Designing an antibody Fv against a cupin domain-containing protein

How do you get an antibody to settle on a surface crowded with arginines? That was the problem posed by this site on a cupin domain-containing protein from Myxococcota. Arginine is charged, flexible and comfortable in water, so a binder has to offer something in return for covering it. Here, acidic, polar and a few hydrophobic side chains shared the same strands and loops.

The target sequence was: MQIGHGPPSRRQAMFGGHGEVLVWDLLAGQPAAPFTSVLSCVLEAGGHVGRHVQQRDSEIVVGLTGCGEATVDGRAQPFGPGTVVFLPFRSTLELRNERADAPLRYLIVKATPAASEPKPAPARDDEPPER

The starting Fv was: VH: QVQLQQSDAELVKPGASVKISCKASGYTFTNYYIHWAKQKPEQGLEWIGYINPKRGSTKYNEKFKGKATLTADKSSSTAYMQLNSLTSEDSAVYFCKREGQPHWGQGTTLTVSS VL: DIQMTQSPASLSVSVGETVTITCRASENIDGDLAWYQQKQGKSPQLLVYAAEYLEDGVPSRFSGSGSGTQYSLKINSLQSEDFGSYYCQHELNNLLTFGGGTRLEIK

Co-folded model of the target and the binder:
Amino acid sequence: MQIGHGPPSRRQAMFGGHGEVLVWDLLAGQPAAPFTSVLSCVLEAGGHVGRHVQQRDSEIVVGLTGCGEATVDGRAQPFGPGTVVFLPFRSTLELRNERADAPLRYLIVKATPAASEPKPAPARDDEPPER
Amino acid sequence: QVQLQQSDAELVKPGASVKISCKASGYTFTNYYIHWAKQKPEQGLEWIGYINPKRGSTKYNEKFKGKATLTADKSSSTAYMQLNSLTSEDSAVYFCKREGQPHWGQGTTLTVSS
Amino acid sequence: DIQMTQSPASLSVSVGETVTITCRASENIDGDLAWYQQKQGKSPQLLVYAAEYLEDGVPSRFSGSGSGTQYSLKINSLQSEDFGSYYCQHELNNLLTFGGGTRLEIK
């Protein structure tokens, strides 16, 4: 699979921000547990992905090209080529493209949360003895 | 221990204004948005809006534009909601809620009585 | 604007029964839906997030399911502490939308 190959999804003003984000779903529905998605993204020049909470998954965001700012749980940091940002389940992310003249490209990898995070309803129990 | 402590119940007359507070503790106040919601007696929850305490920026449910004004004071870690031109339709319990892992204030009952 | 239609508005049931509460979104919300329980005089408490995941500490008799526009909360073998109100909630672009609520009363 290739980053940027084929038609993207086009999303406007994500999470109350502004500008267009192009999104390629690189898994395309294939099973890849524990990974739930791999997304290639392009945030347009001057664009803004608004603050949002990781509602289900933990996330890794990897900067590929461009220059921006990632704010994680209210703490801002530079975001560009080679930057790796880890977003635990229920953390917040906001992204800004700080270039007025170039896109910000990044990769998102989502995975099911670690064992210490909330889980789906338990399966039918087998009633083992307690002791 | 994240806690959102709201101000006490209010009894006010129609046409007045009221300011309800929501004091945050147990986390860095400026890191998370504060939402507000309304619940009339025996009715459901209705979202009012949010405030970004770091920048002071707000977003409102269209229904509450002009009715509610959200502010925050970083130095006291307190979010505020002012309600103007009160009518009996404003009698409700009002909640603040932090984004992220949800924490709710205990609610502030507002009674608007003629 | 996304609207959340919750049903039924109320239920009268006995301890030990199983109930299902539904929430319909006006458009696809991709499982971004939470369920809350609210006891009288208290603030809401989260039961289920992302349509199907139980919040830590929530009893296993609660379960959530659904996709697209149709979502359900199921409560197996009701206990006396389960009576109260239930709300679904969706969040998009930091806008919160609540369902109209379901009051669960003892028969």

Every structure and every effect on binding that I describe was computed, and none was measured. I'll mark binder residues HC or LC, for heavy or light chain, and residues without that prefix belong to the target. Numbering is sequential along each chain and follows no antibody scheme.

In the starting model, HC Asn31, HC Tyr33 and HC Glu99 gathered around the target's Arg51. LC Glu55 formed a salt bridge with Arg90, LC Tyr49 rested against Phe89, and LC Ala50 and LC Tyr53 met Arg56. This design was the first lead, and each candidate was made from the current lead and compared with it.

Candidate 1. For HC G100I, the predicted outcome was a loss of affinity. The glycine, in CDR-H3, had only grazed Val53, and with isoleucine there the Fv could not be placed with confidence. A branched side chain may have needed room, or a backbone shape, that this loop could not provide.

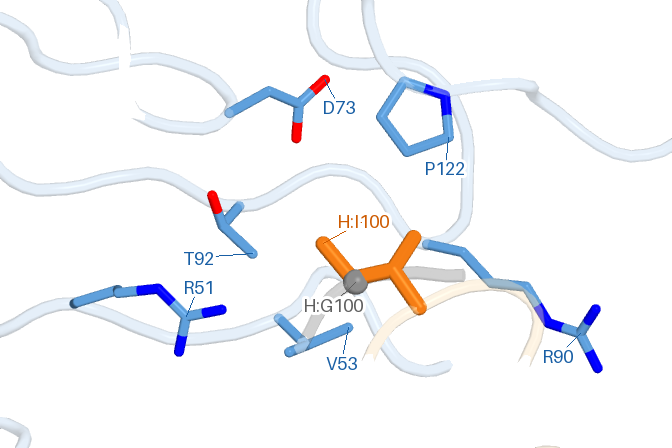
HC G100I is shown with target Arg51, Val53, Arg90 and Thr92, with the old side chain gray, the new one orange and target residues blue. Only one of the repeated predictions is pictured each time, with dashes for its possible hydrogen bonds; the description keeps to bonds found in a majority of the models.

Candidate 2. From HC R55Y, essentially no effect on affinity was expected. This CDR-H2 arginine had sat near the target's Arg96, positive charge beside positive charge. Tyrosine removed that pairing but found no lasting partner, and the pose shifted. Perhaps the repulsion had cost little. The starting design remained the current lead.

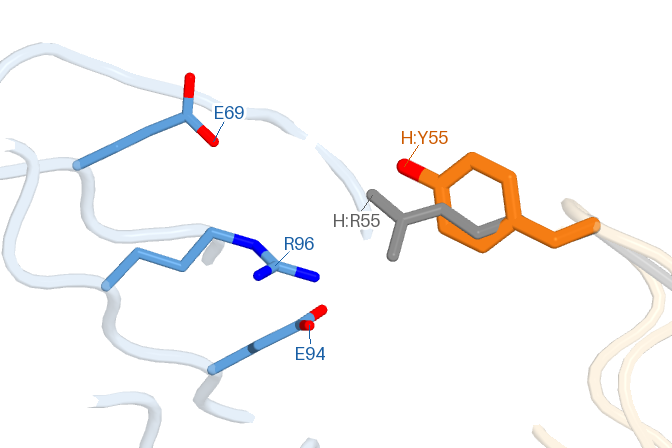
HC R55Y is shown with target Glu69, Glu94 and Arg96.

Candidate 3. With LC L54I and LC D56E, the binder was predicted to hold the target more loosely. Neither CDR-L2 residue had made a consistent target contact, yet these two conservative mutations left the binding geometry uncertain. The contacts did not explain the loss.

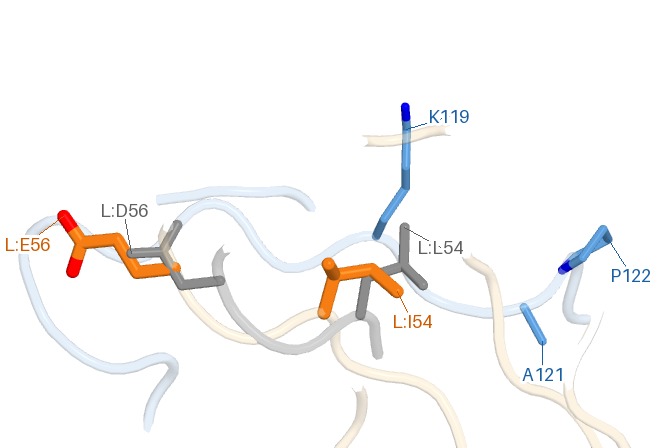
LC L54I and LC D56E are shown with target Lys119, Ala121 and Pro122.

Candidate 4. For LC E55W, the computed result was lower affinity. The glutamate, also in CDR-L2, had paired with Arg90, and the variant gave no reliable pose. Tryptophan can stack against arginine, but it is bulky and neutral, and I would infer that this spot favored the negative charge.

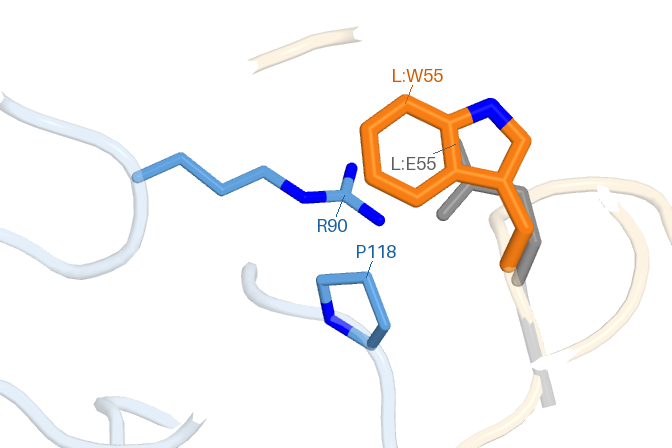
LC E55W, laid onto the earlier design's pose, is shown with target Arg90 and Pro118.

Candidate 5. The modelled effect of LC D32Y with LC Y49K on affinity was detrimental. The CDR-L1 aspartate had no regular partner at this stage, while the framework tyrosine had lain against Phe89. No convincing complex emerged afterward. Removing an acid and adding a lysine plausibly suited an arginine-rich site poorly, as did losing the ring beside Phe89, but neither mutation could be blamed alone.

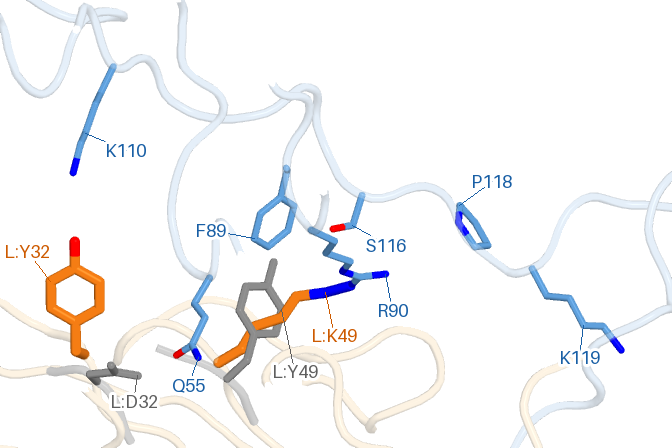
LC Y49K and LC D32Y are shown with target Gln55, Phe89, Arg90 and Ser116.

Candidate 6. With HC N31P, the binder was predicted to hold the target far more tightly. This CDR-H1 asparagine had touched Asp73 and hydrogen-bonded to its backbone, while its own backbone bonded to Arg51. Proline kept the Arg51 bond, gave up the other, and nestled against Asp73, Gly74 and Thr92. Its compact ring may have fitted that patch while steadying the loop. As the pose shifted, LC Asp56 gained packing and a hydrogen bond with Ser116, and HC Gln101 lost its packing against Arg90. This became the current lead.

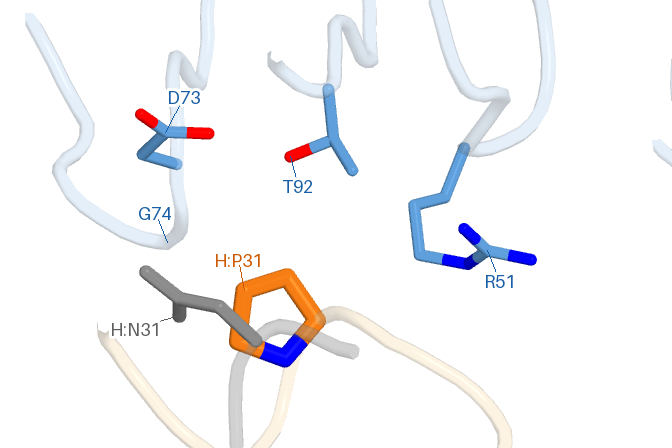
HC N31P is shown with target Arg51, Asp73, Gly74 and Thr92, with the old binder laid onto the new pose.

Candidate 7. For HC K54R, the predicted outcome was a gain of affinity. In the current lead, this CDR-H2 lysine had only brushed Glu94, whereas arginine formed a salt bridge with it. The charge was unchanged, so the benefit probably came from arginine's longer reach and broader hydrogen-bonding tip. The mutation was carried forward alongside HC Pro31.

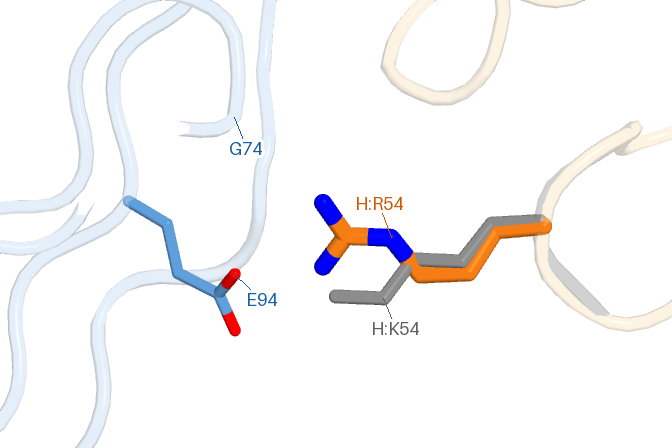
HC K54R is shown with target Gly74 and Glu94, with the old binder laid onto the new pose.

Candidate 8. The expected effect of HC P31Q with LC D56Q on affinity was severely detrimental. The proline had fitted against Asp73, Gly74 and Thr92, and the aspartate had hydrogen-bonded to both the backbone and side chain of Ser116. With two glutamines, no dependable pose was found. Two parts of the interface had changed at once, so I cannot divide the loss between them.

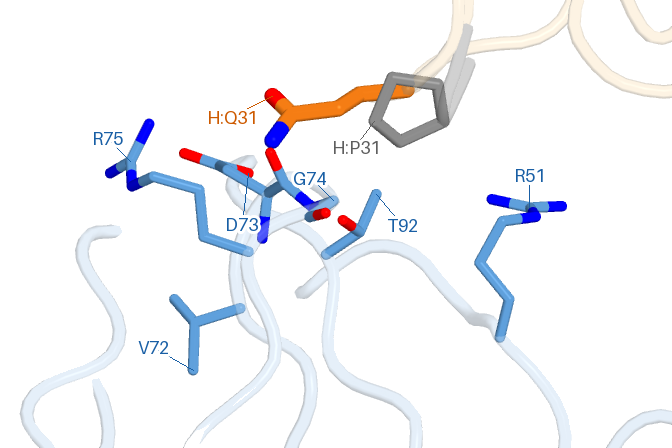
HC P31Q, laid onto the earlier design's pose, is shown with target Arg51, Asp73, Gly74 and Thr92.

Candidate 9. With HC R55K and LC G31D, the binder was computed to bind more tightly. HC position 55 had no persistent contact before or after, and LC position 31, in CDR-L1, only skimmed Arg56 in both cases, although the pose shifted. An extra negative charge near that arginine may have helped, but the contacts did not settle the cause or single out either mutation. Both joined the current lead.

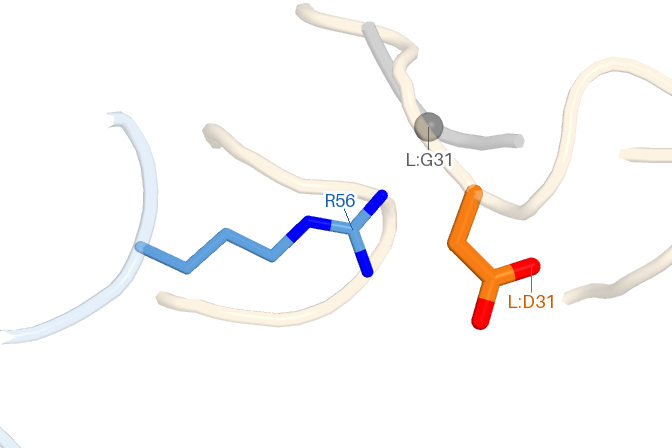
LC G31D is shown with target Arg56.

Candidate 10. For LC D31Y, the prediction was a large loss of affinity. The aspartate's marginal contact with Arg56 disappeared, tyrosine established nothing in its place, and the pose moved. So faint a contact hardly accounted for so large an effect. Charges attract without touching, though, so the acid may have mattered at a distance, or the bulky ring may have disturbed the loop.

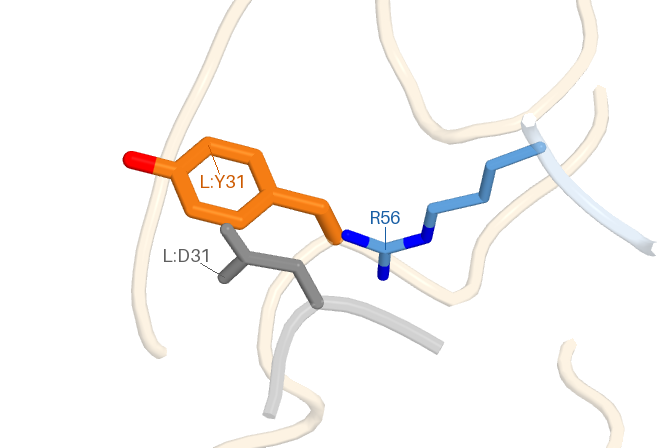
LC D31Y is shown with target Arg56.

Candidate 11. The modelled effect of HC Y33F on affinity was strongly detrimental. Notice that only a hydroxyl was removed from CDR-H1, and both rings lay against Arg51. Yet the pose shifted: HC Pro31 lost contact with Thr92, and Arg56 lost its salt bridge to LC Asp32 and its hydrogen bond to the LC Asp30 backbone, while gaining packing from LC Tyr53. The hydroxyl may have helped position the Fv, although it had no evident partner on the target.

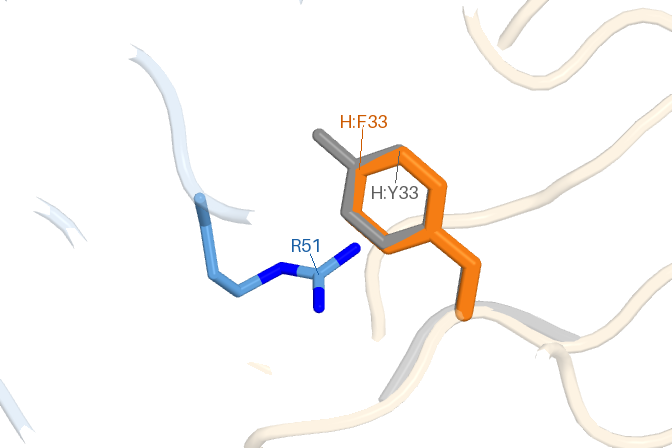
HC Y33F is shown with target Arg51, with the old binder laid onto the new pose.

Candidate 12. With HC P31N, a return to the starting residue, the binder was predicted to bind more loosely. Asparagine retained the Arg51 backbone bond and the Asp73 contact and added a hydrogen bond to Arg75, but no longer covered Gly74 or Thr92. In the shifted pose, HC Tyr32 met Asp73, HC Glu99 met Thr92, and HC Arg54 bonded to the Gly74 backbone. Meanwhile, HC Tyr32 left Val53, and both it and HC Gln101 lost hydrogen bonds with Arg90. The new contacts apparently did not repay the loss of the arrangement around proline.

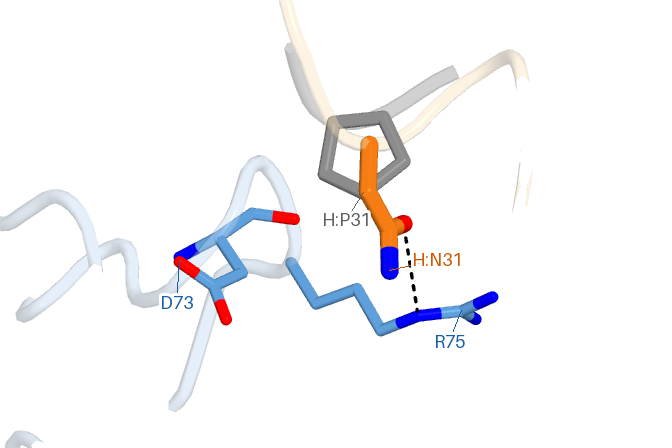
HC P31N is shown with target Asp73 and Arg75, with the old binder laid onto the new pose.

Candidate 13. For HC P31R, the computed outcome was a steep fall in affinity. The Fv adopted a different pose, and all of proline's contacts vanished. The new arginine formed a salt bridge with Glu98 but also pressed against the like-charged Arg96. Presumably one new salt bridge could not make up for that repulsion and the abandoned fit.

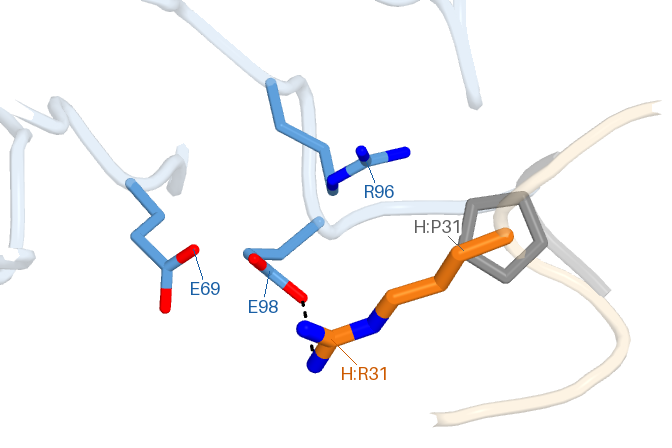
HC P31R is shown with target Glu69, Arg96 and Glu98, with the old binder laid onto the new pose.

Candidate 14. The expected effect of HC Y32L with LC Y49S on affinity was highly detrimental. HC Tyr32, in CDR-H1, had lain against Val53, Ser91 and Thr92 while hydrogen-bonding to Asp73 and the Arg90 backbone, and LC Tyr49 had met Phe89. The variant could not be positioned reliably. Leucine has no hydroxyl and serine has no ring, so either mutation, or both, could have been responsible.

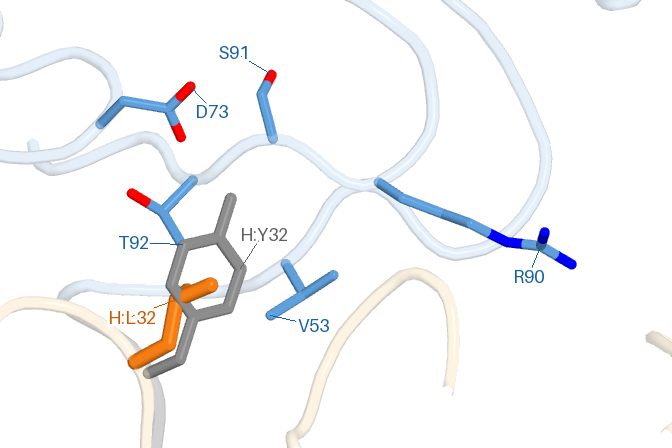
HC Y32L, laid onto the earlier design's pose, is shown with target Val53, Asp73, Arg90, Ser91 and Thr92.

Candidate 15. With LC Y49L alone, the binder was predicted to hold the target far more loosely. The Phe89 contact was lost, and in a different pose the leucine just grazed Arg51. Hydrophobic character alone seemed insufficient. A need for tyrosine's broad ring would also fit the earlier lysine and serine candidates, although each carried a second mutation.

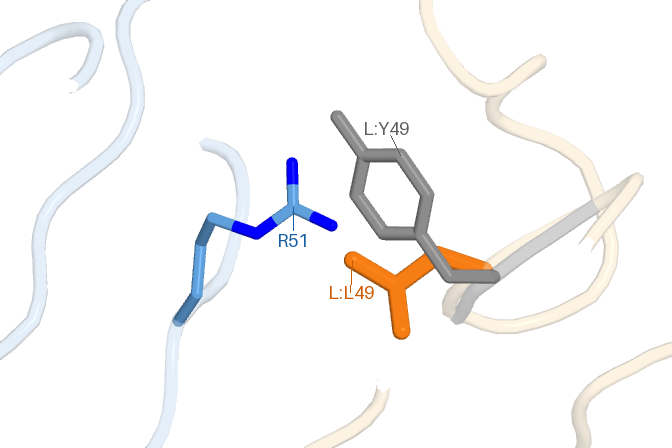
LC Y49L is shown with target Arg51, with the old binder laid onto the new pose.

The best design overall was candidate 9, carrying HC N31P, HC K54R, HC R55K and LC G31D. It was predicted to bind far better than the start, and its interface was modelled with confidence.

Its sequence was: VH: QVQLQQSDAELVKPGASVKISCKASGYTFTPYYIHWAKQKPEQGLEWIGYINPRKGSTKYNEKFKGKATLTADKSSSTAYMQLNSLTSEDSAVYFCKREGQPHWGQGTTLTVSS VL: DIQMTQSPASLSVSVGETVTITCRASENIDDDLAWYQQKQGKSPQLLVYAAEYLEDGVPSRFSGSGSGTQYSLKINSLQSEDFGSYYCQHELNNLLTFGGGTRLEIK

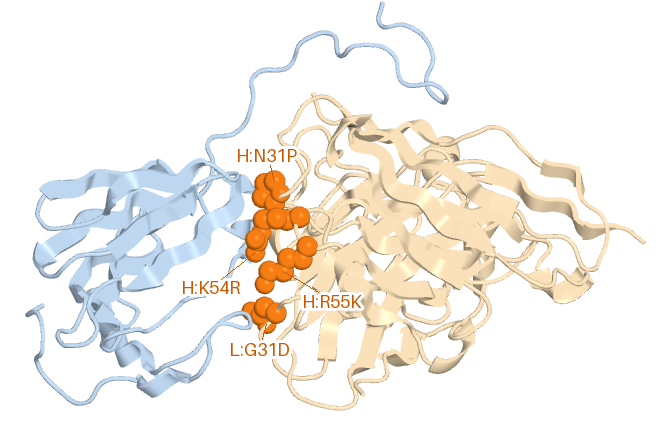
The whole final complex is shown with the target pale blue, the binder pale orange and the side chains that differ from the start as orange spheres.

So what did this target want from a binder? In CDR-H1, the predictions favored a compact proline at HC 31 against Asp73, Gly74 and Thr92, and a tyrosine, hydroxyl included, at HC 33 against Arg51. Between them, HC Tyr32 supplied both packing and hydrogen bonds, though it was never changed alone. In the light-chain framework, they favored an aromatic tyrosine at LC 49 beside Phe89.

The favored model also answered three target arginines with acids: HC Glu99 for Arg51, LC Asp32 for Arg56 and LC Glu55 for Arg90, of which only the last was tested alone. LC Asp56 added a hydrogen bond to Ser116. Aspartate was preferred to tyrosine at LC 31, and arginine to lysine at HC 54, although the Glu94 salt bridge was not among the final contacts.

Finally, the predictions argued against trading the acids near those arginines for bulky rings, replacing HC Gly100 with a branched side chain, or giving up the proline's fit for a new hydrogen bond or salt bridge.